What a Minibinder Needs at the Surface of YjbR

A proline on one strand of the YjbR protein from Chitinophaga is the landmark of this site: both helices of the starting design, a 63-residue minibinder, rest against it. The structures here are computed rather than measured, and every verdict on binding is a prediction drawn from a modelled interface.

Target sequence, possibly one domain of the protein: MNLDAYTYLQQVRAIALALPGVTEAPCHGTPGFWVHKKLLGRIKEDGETLAIRTQEREKWMEAAPDIFFITDHYQNYPMMLIHLAKVDQKDLAGLFLAAWKERAPKKLQQAYEEPAKKQKKS

Starting binder: MPLSPIEKYLIFWVILVNLRKAIKENPGDRELVRRLERAEKAVKAILEPLDEETQREREEAEQ

Computed backbone of the complex, before any changes:
Amino acid sequence: MNLDAYTYLQQVRAIALALPGVTEAPCHGTPGFWVHKKLLGRIKEDGETLAIRTQEREKWMEAAPDIFFITDHYQNYPMMLIHLAKVDQKDLAGLFLAAWKERAPKKLQQAYEEPAKKQKKS
Amino acid sequence: MPLSPIEKYLIFWVILVNLRKAIKENPGDRELVRRLERAEKAVKAILEPLDEETQREREEAEQ
């Protein structure tokens, strides 16, 4: 049995599920990661590609087109594809954090950042 | 503790990925095809109630 898909699944789960309020549920029959009711990303059918929500895909695709890319399906969605075998885990964690910051309800984000925001209010 | 439906789904999903790769490498192996068919049926049965939960908020399902 080839364990690469299992390894990539566990790497993505470890990063995504560490974020507050993130849950795991299928998206189009593949593993998906959601905050509240909004998709952050899903592993594609090959078990080796992640589709992730991002507003900065041009930056990532320019920097490393062998890792970060799109297909025709995603041209009109704010999503980017990632080759899980090649991606730096720190970059993957940063991408999930950015997606979470875009998608998570404000109350949930406030709890994550509460000490800094309290200082601003005083 | 028994495996949750999502944990069962993830196990079978990995099995499906690996079976599809094995069939691609061995296209005449009819036992692999039968294993894939059984695994697909099992995954669909697990997915049906989970899909309904995610489909309650379907605005993001197209991505």

That proline is the target's Pro26. The binder's first helix runs past it and the target's Gly29, Thr30 and Pro31, and also meets the target's Ala5, Tyr6 and Leu9. The second helix extends toward the target's Trp34 and Lys37. Each mutant changes one binder residue and is compared with the running best, initially the starting design.

Mutant 1. Leu32Lys is a predicted gain for binding. Position 32, in the second helix, makes no steady contact with the target as either residue. A few contacts elsewhere even disappear, including the salt bridge from the binder's Glu57 to the target's Lys37. Lysine generally suits solvent better than leucine does, but the contacts do not explain the gain. This mutant becomes the running best.

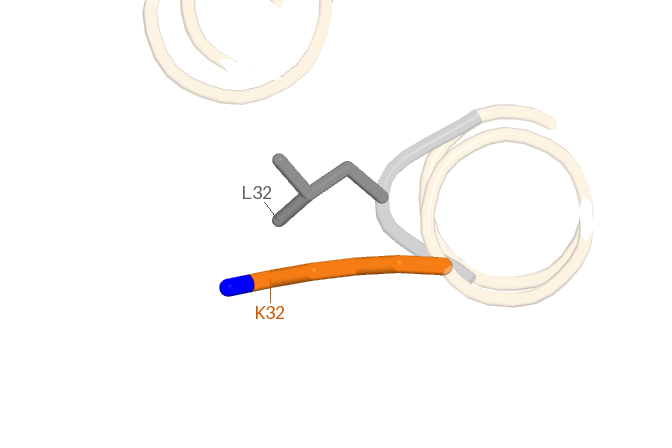
Leu32Lys, with the old binder laid onto the new pose, the old side chain gray and the new one orange; target residues, blue in the close-ups, are too distant to appear. Here and below, any dashes link polar atoms that lie close in one sampled model; some don't hold up in repeat predictions, and the text doesn't count them.

Mutant 2. The predicted affinity of the Tyr9Trp variant, set against the running best, comes out ahead. In the first helix, tyrosine packs against the target's Pro26, Thr30 and Pro31 and hydrogen-bonds to the backbone of Gly29 and Thr30. Tryptophan gives up those bonds but extends the packing to Gly29, while the binder's Ile6 and Leu50 also settle against the target's Pro26. Broad nonpolar contact seems to count for more here than hydrogen bonding. Trp9 is carried forward.

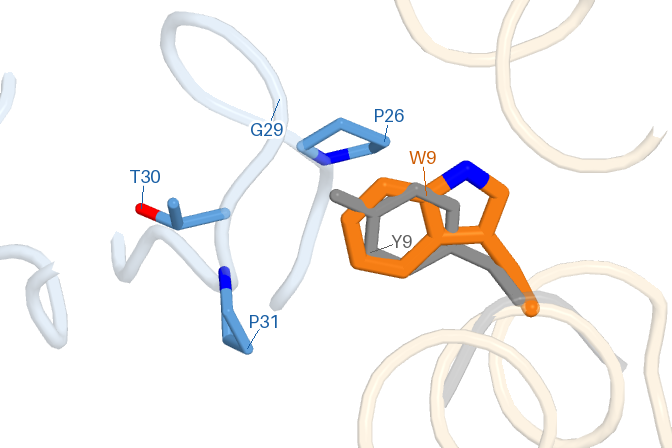
Tyr9Trp beside the target's Pro26, Gly29, Thr30 and Pro31.

Mutant 3. Leu16Lys hurts binding in the model. The leucine, in the first helix, has no steady partner on the target, and lysine only grazes the target's Gly29. The pose shifts, however. The binder's Glu62 gains a salt bridge to the target's Lys37, but its Trp13 leaves the target's Leu9 and its Asn18 leaves the target's Asn2. Unseating the first helix probably costs more than the new bridge returns.

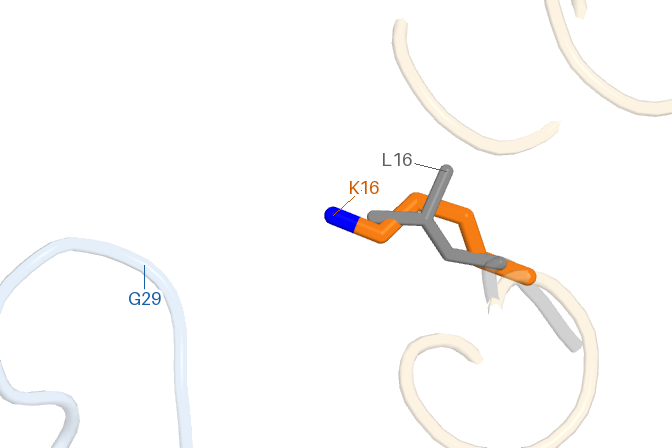
Leu16Lys near the target's Gly29.

Mutant 4. The modelled interface after Leu10Met is plausibly much less stable. Leucine, in the first helix, packs against the target's Leu9, Arg13 and Pro31; methionine exchanges Arg13 for Glu24. The second helix also loses contact with the target's Pro26 through Leu50 and with Gly29 through Asp51. The longer side chain may disturb how the helices sit, although these changes hardly account for so large a loss.

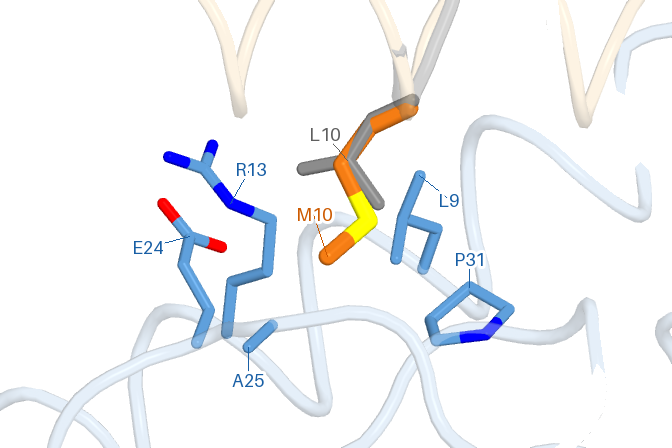
Leu10Met among the target's Leu9, Arg13, Glu24, Ala25 and Pro31.

Mutant 5. Predicted binding, given Lys21Ile, stays level. Lysine, late in the first helix, forms a salt bridge with the target's Glu48, whereas isoleucine packs against the target's Asn2. The binder's Gln55 also loses its hydrogen bond to the target's His28. Salt bridges at the edge of an interface compete with water and are often worth little, so the new packing may be a fair exchange. Lys21 stays.

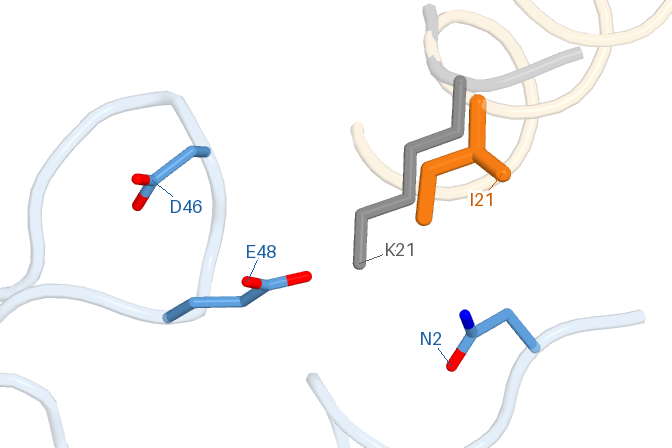
Lys21Ile with the target's Asn2, Asp46 and Glu48.

Mutant 6. With Gln55Leu, the binder's computed hold on the target is looser. Glutamine, in the second helix, hydrogen-bonds to the target's His28; leucine cannot, and finds no steady contact. The pose shifts, and the binder's Val17, Leu50 and Asp51 part from the target's Gly47, Pro26 and Gly29, respectively. Since mutant 5 loses the His28 bond without penalty, the wider rearrangement is the likelier cause.

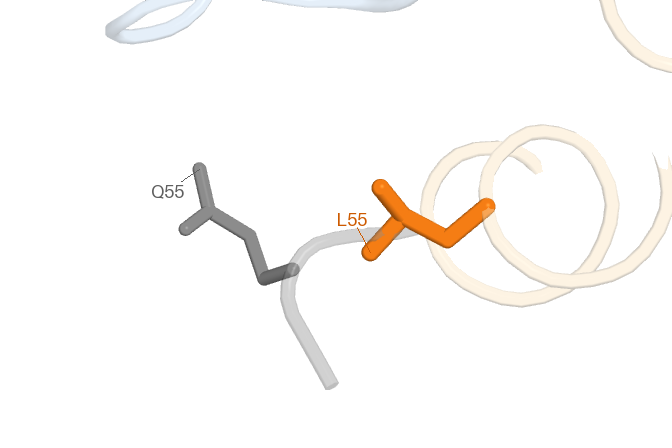
Gln55Leu, with the old binder laid onto the new pose and no target residue near enough to draw.

Mutant 7. Glu57Tyr is predicted to be binding-neutral. Both side chains merely brush the target's Lys37 from the second helix, so there is little charge pairing to lose, and the ring finds no surface to cover. The bond from the binder's Gln55 to the target's His28 again disappears at no evident cost. The running best keeps Glu57.

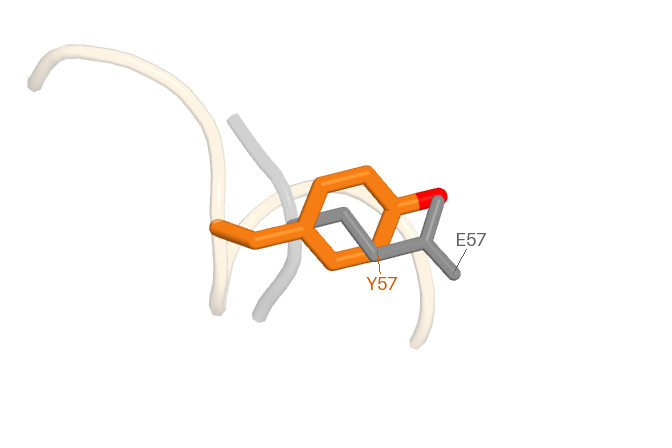
Glu57Tyr, with no target residue within drawing range.

Mutant 8. The Glu60Tyr variant comes out even with the running best in predicted affinity. Near the end of the second helix, glutamate forms a salt bridge with the target's Arg103, while tyrosine has no steady partner. The pose shifts and sheds the same Val17, Leu50 and Asp51 contacts as in mutant 6. This time, though, the binder's Gln55 bonds to the backbone of the target's Pro26 and its Arg58 packs on the target's Ala25, which may compensate. The mutation is not kept.

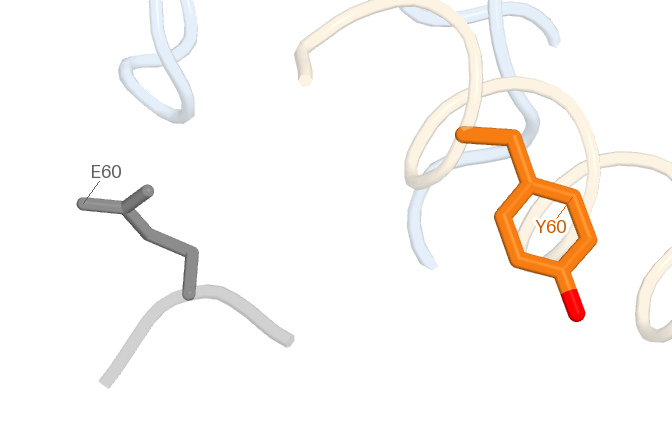
Glu60Tyr, with the old binder laid onto the new pose and no target residue close enough to show.

Mutant 9. Trp13His hurts predicted binding severely. From the middle of the first helix, tryptophan spans the target's Leu9, Thr30, Pro31, Ile43 and Gly47. With histidine, the model cannot place the binder with confidence, so there are no reliable new contacts to compare. A smaller, more polar ring presumably cannot fill this largely hydrophobic patch, which suggests that Trp13 anchors the complex.

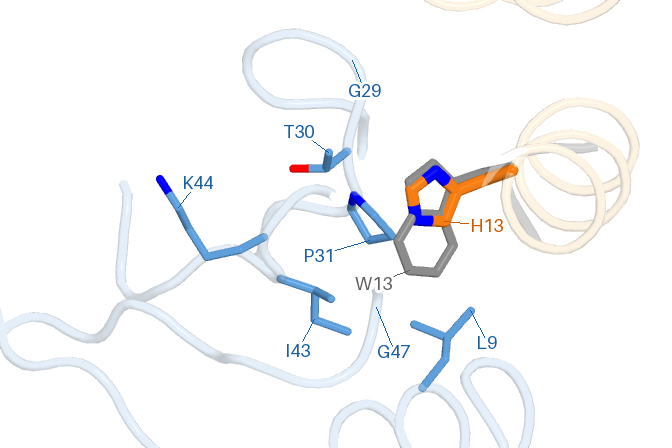
Trp13His with the target's Leu9, Gly29, Thr30, Pro31, Ile43, Lys44 and Gly47.

Mutant 10. After Ile6Glu, the computed interface is plausibly far less stable. Isoleucine, early in the first helix, lies along the target's Glu24, Ala25 and Pro26. Glutamate holds none of these contacts, and the binder's Leu10 loses the target's Arg13 and Pro31 as well. A likely reading is that the carboxylate is a poor cover for the strand and is repelled by the target's Glu24.

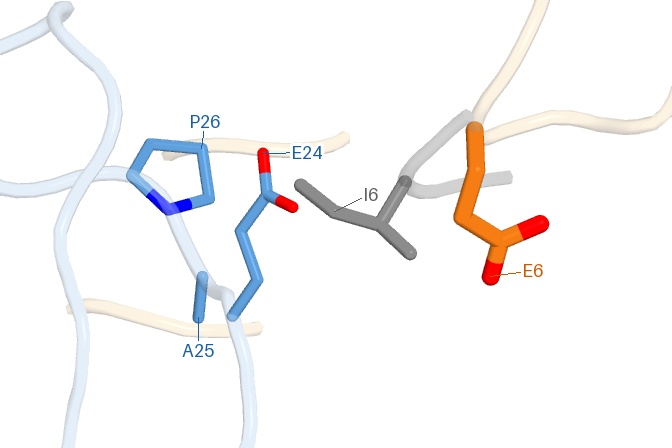
Ile6Glu beside the target's Glu24, Ala25 and Pro26.

Mutant 11. Given Trp9His, predicted binding drops sharply. Tryptophan covers the target's Pro26, Gly29, Thr30 and Pro31, while histidine reaches only Pro26. That proline in turn loses the binder's Ile6 and Leu50. Prolines pack well against aromatic faces, but histidine appears too small and polar to span the stretch between these two.

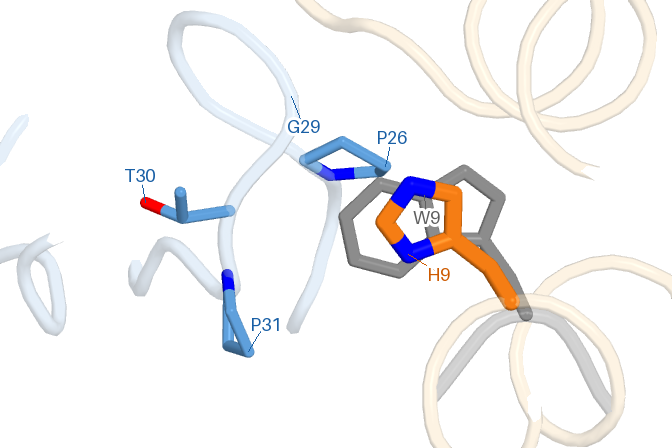
Trp9His against the target's Pro26, Gly29, Thr30 and Pro31.

Mutant 12. Ile6Asp leaves the binder's predicted grip far looser. Aspartate abandons the target's Glu24, Ala25 and Pro26 and only skims its Arg13. As with glutamate, the binder's Leu10 comes off the target's Pro31. Two acids of different length fare similarly, which points to charge and lost nonpolar packing as the problem.

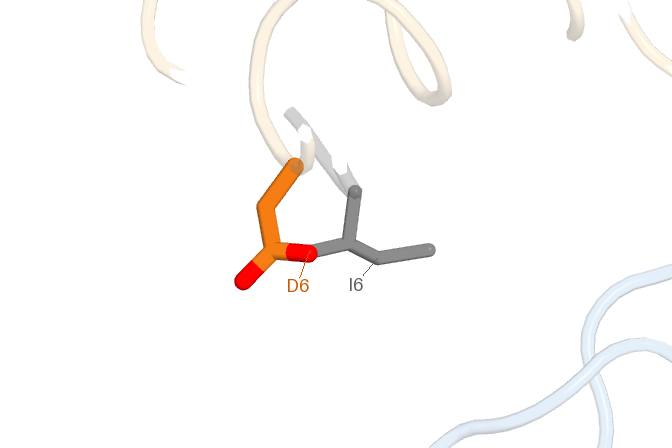
Ile6Asp, with the old binder laid onto the new pose and no target residue close enough to draw.

Mutant 13. Thr54Ile is a gain for binding in the model. Threonine, in the second helix, packs on the target's Pro26; isoleucine covers both Ala25 and Pro26. The binder's Gln55 gains a hydrogen bond to the backbone of that proline, and its Arg58 and Glu62 pack on the target's Ala25 and Lys37. Meanwhile the binder's Ile6 and Leu50 give up their contacts with Ala25 or Pro26. Replacing a hydroxyl with a larger nonpolar group plausibly seats this helix better on the strand. This mutant is the new running best.

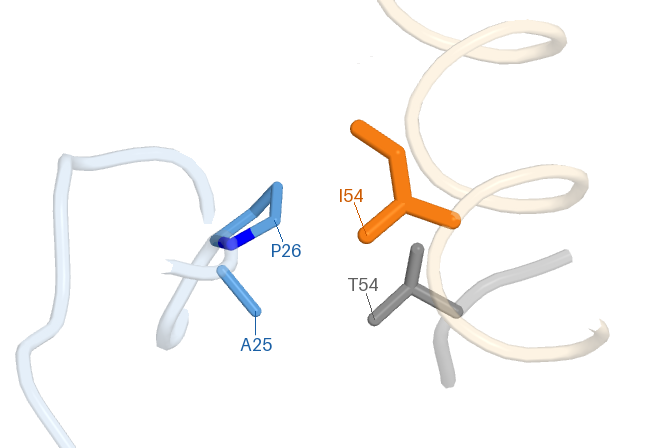
Thr54Ile at the target's Ala25 and Pro26, with the old binder laid onto the new pose.

Mutant 14. The expected affinity of Leu10Ala comes out even with the running best. Leucine's packing on the target's Leu9, Arg13 and Pro31 gives way to faint contact with Leu9, Arg13 and Glu24. The binder's Trp13 loses the target's Leu9, but its Glu7 gains a salt bridge to the target's Arg13, perhaps making up the difference. Position 10 appears to tolerate a smaller residue more readily than a longer one. Leu10 is retained.

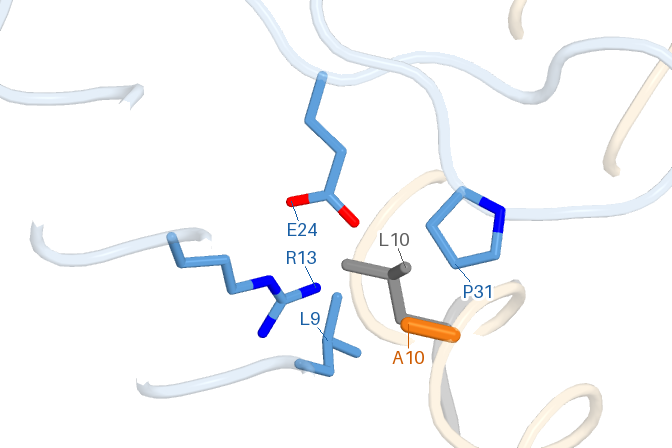
Leu10Ala among the target's Leu9, Arg13, Glu24 and Pro31.

Mutant 15. Trp9Phe neither helps nor hurts computed binding. Phenylalanine keeps the contacts with the target's Pro26, Gly29 and Thr30, missing only Pro31. Taken with histidine, this suggests that the position needs a hydrophobic ring that reaches from Pro26 to Thr30, without requiring the full size of tryptophan. Trp9 stays.

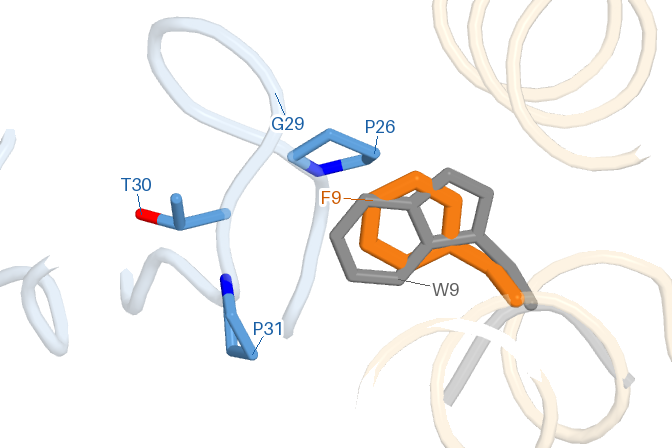
Trp9Phe beside the target's Pro26, Gly29, Thr30 and Pro31.

Mutant 16. The modelled interface after Arg20Glu is plausibly as stable as before. Either residue makes only glancing contact from the first helix with the target's Glu45. Reversing a charge beside an acid might seem costly, but the groups are probably too loosely associated for it to matter. Arg20 stays.

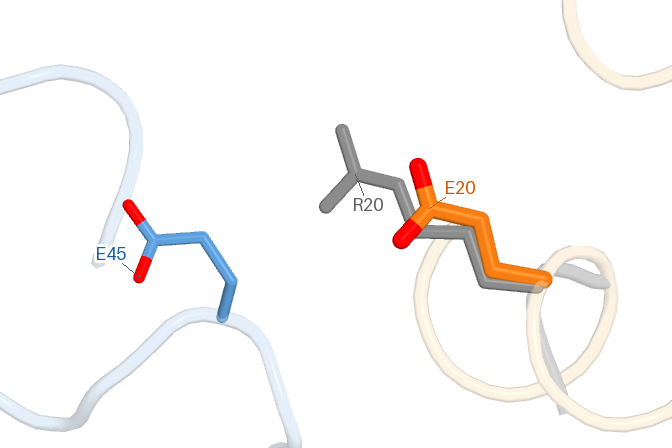
Arg20Glu near the target's Glu45.

Mutant 17. With Leu10Glu, predicted binding drops. Glutamate keeps leucine's packing on the target's Leu9 and Arg13 and adds a salt bridge to that arginine. It also loses the target's Pro31 and presses close to the like-charged Glu24. Repulsion and the cost of burying a charge probably outweigh the bridge. Methionine, the other unfavorable replacement here, also pushes against the target's Glu24.

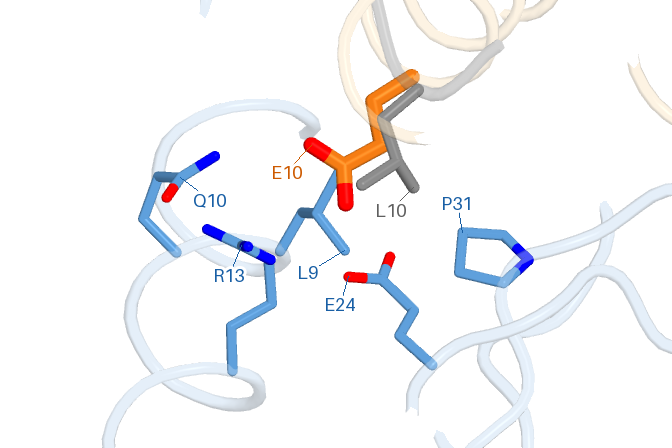
Leu10Glu among the target's Leu9, Gln10, Arg13, Glu24 and Pro31.

Mutant 18. Asp51Glu leaves the binder's predicted hold neither tighter nor looser. Both acids pack on the target's Pro26 from the second helix. The binder's Arg58 gains a hydrogen bond to the target's Thr23 while its Gln55 loses the one to the backbone of Pro26, apparently an even trade. Asp51 stays.

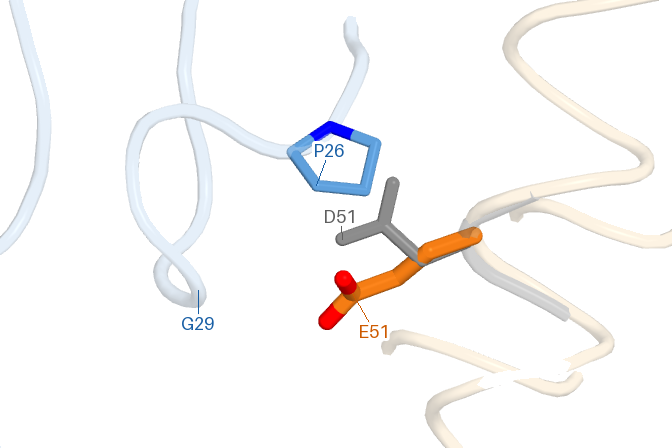
Asp51Glu with the target's Pro26 and Gly29.

The best design overall is mutant 13, which carries Tyr9Trp/Leu32Lys/Thr54Ile. Its interface is modelled with confidence, and it is predicted to bind far better than the starting design.

Final binder: MPLSPIEKWLIFWVILVNLRKAIKENPGDREKVRRLERAEKAVKAILEPLDEEIQREREEAEQ

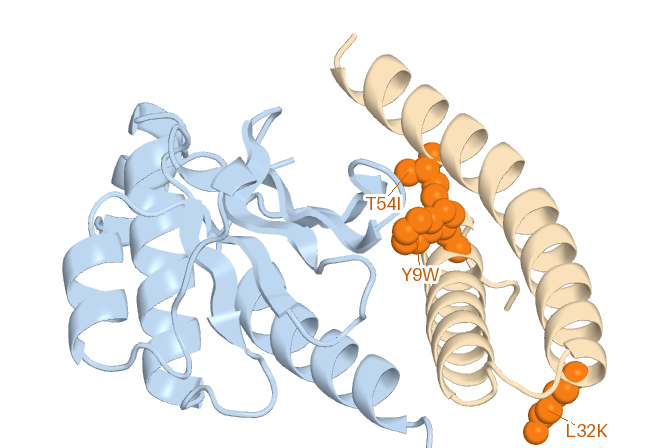
The whole final complex, with the target pale blue, the binder pale orange and the side chains that differ from the start as orange spheres.

For this target, the predictions favor a nonpolar core built around two aromatic side chains. Binder position 13 calls for a large one, tryptophan, over the target's Leu9, Pro31 and Ile43. Position 9 takes tryptophan or phenylalanine along the target's Pro26, Gly29 and Thr30. Isoleucine suits position 6, beside the target's Glu24, and position 54, over its Ala25 and Pro26. Position 10 accepts leucine or alanine. Away from the core, the predictions favor keeping Leu16 and the polar Gln55, and they prefer lysine at 32 for reasons the contacts leave open.

They disfavor histidine at binder positions 9 and 13, acids at 6, and methionine or glutamate at 10. The changes tried at 20, 21, 51, 57 and 60 make little predicted difference, even where a salt bridge is lost. The modelled priority is therefore to cover the target's two prolines and the hydrophobic patch beside them while keeping negative charge away from its Glu24.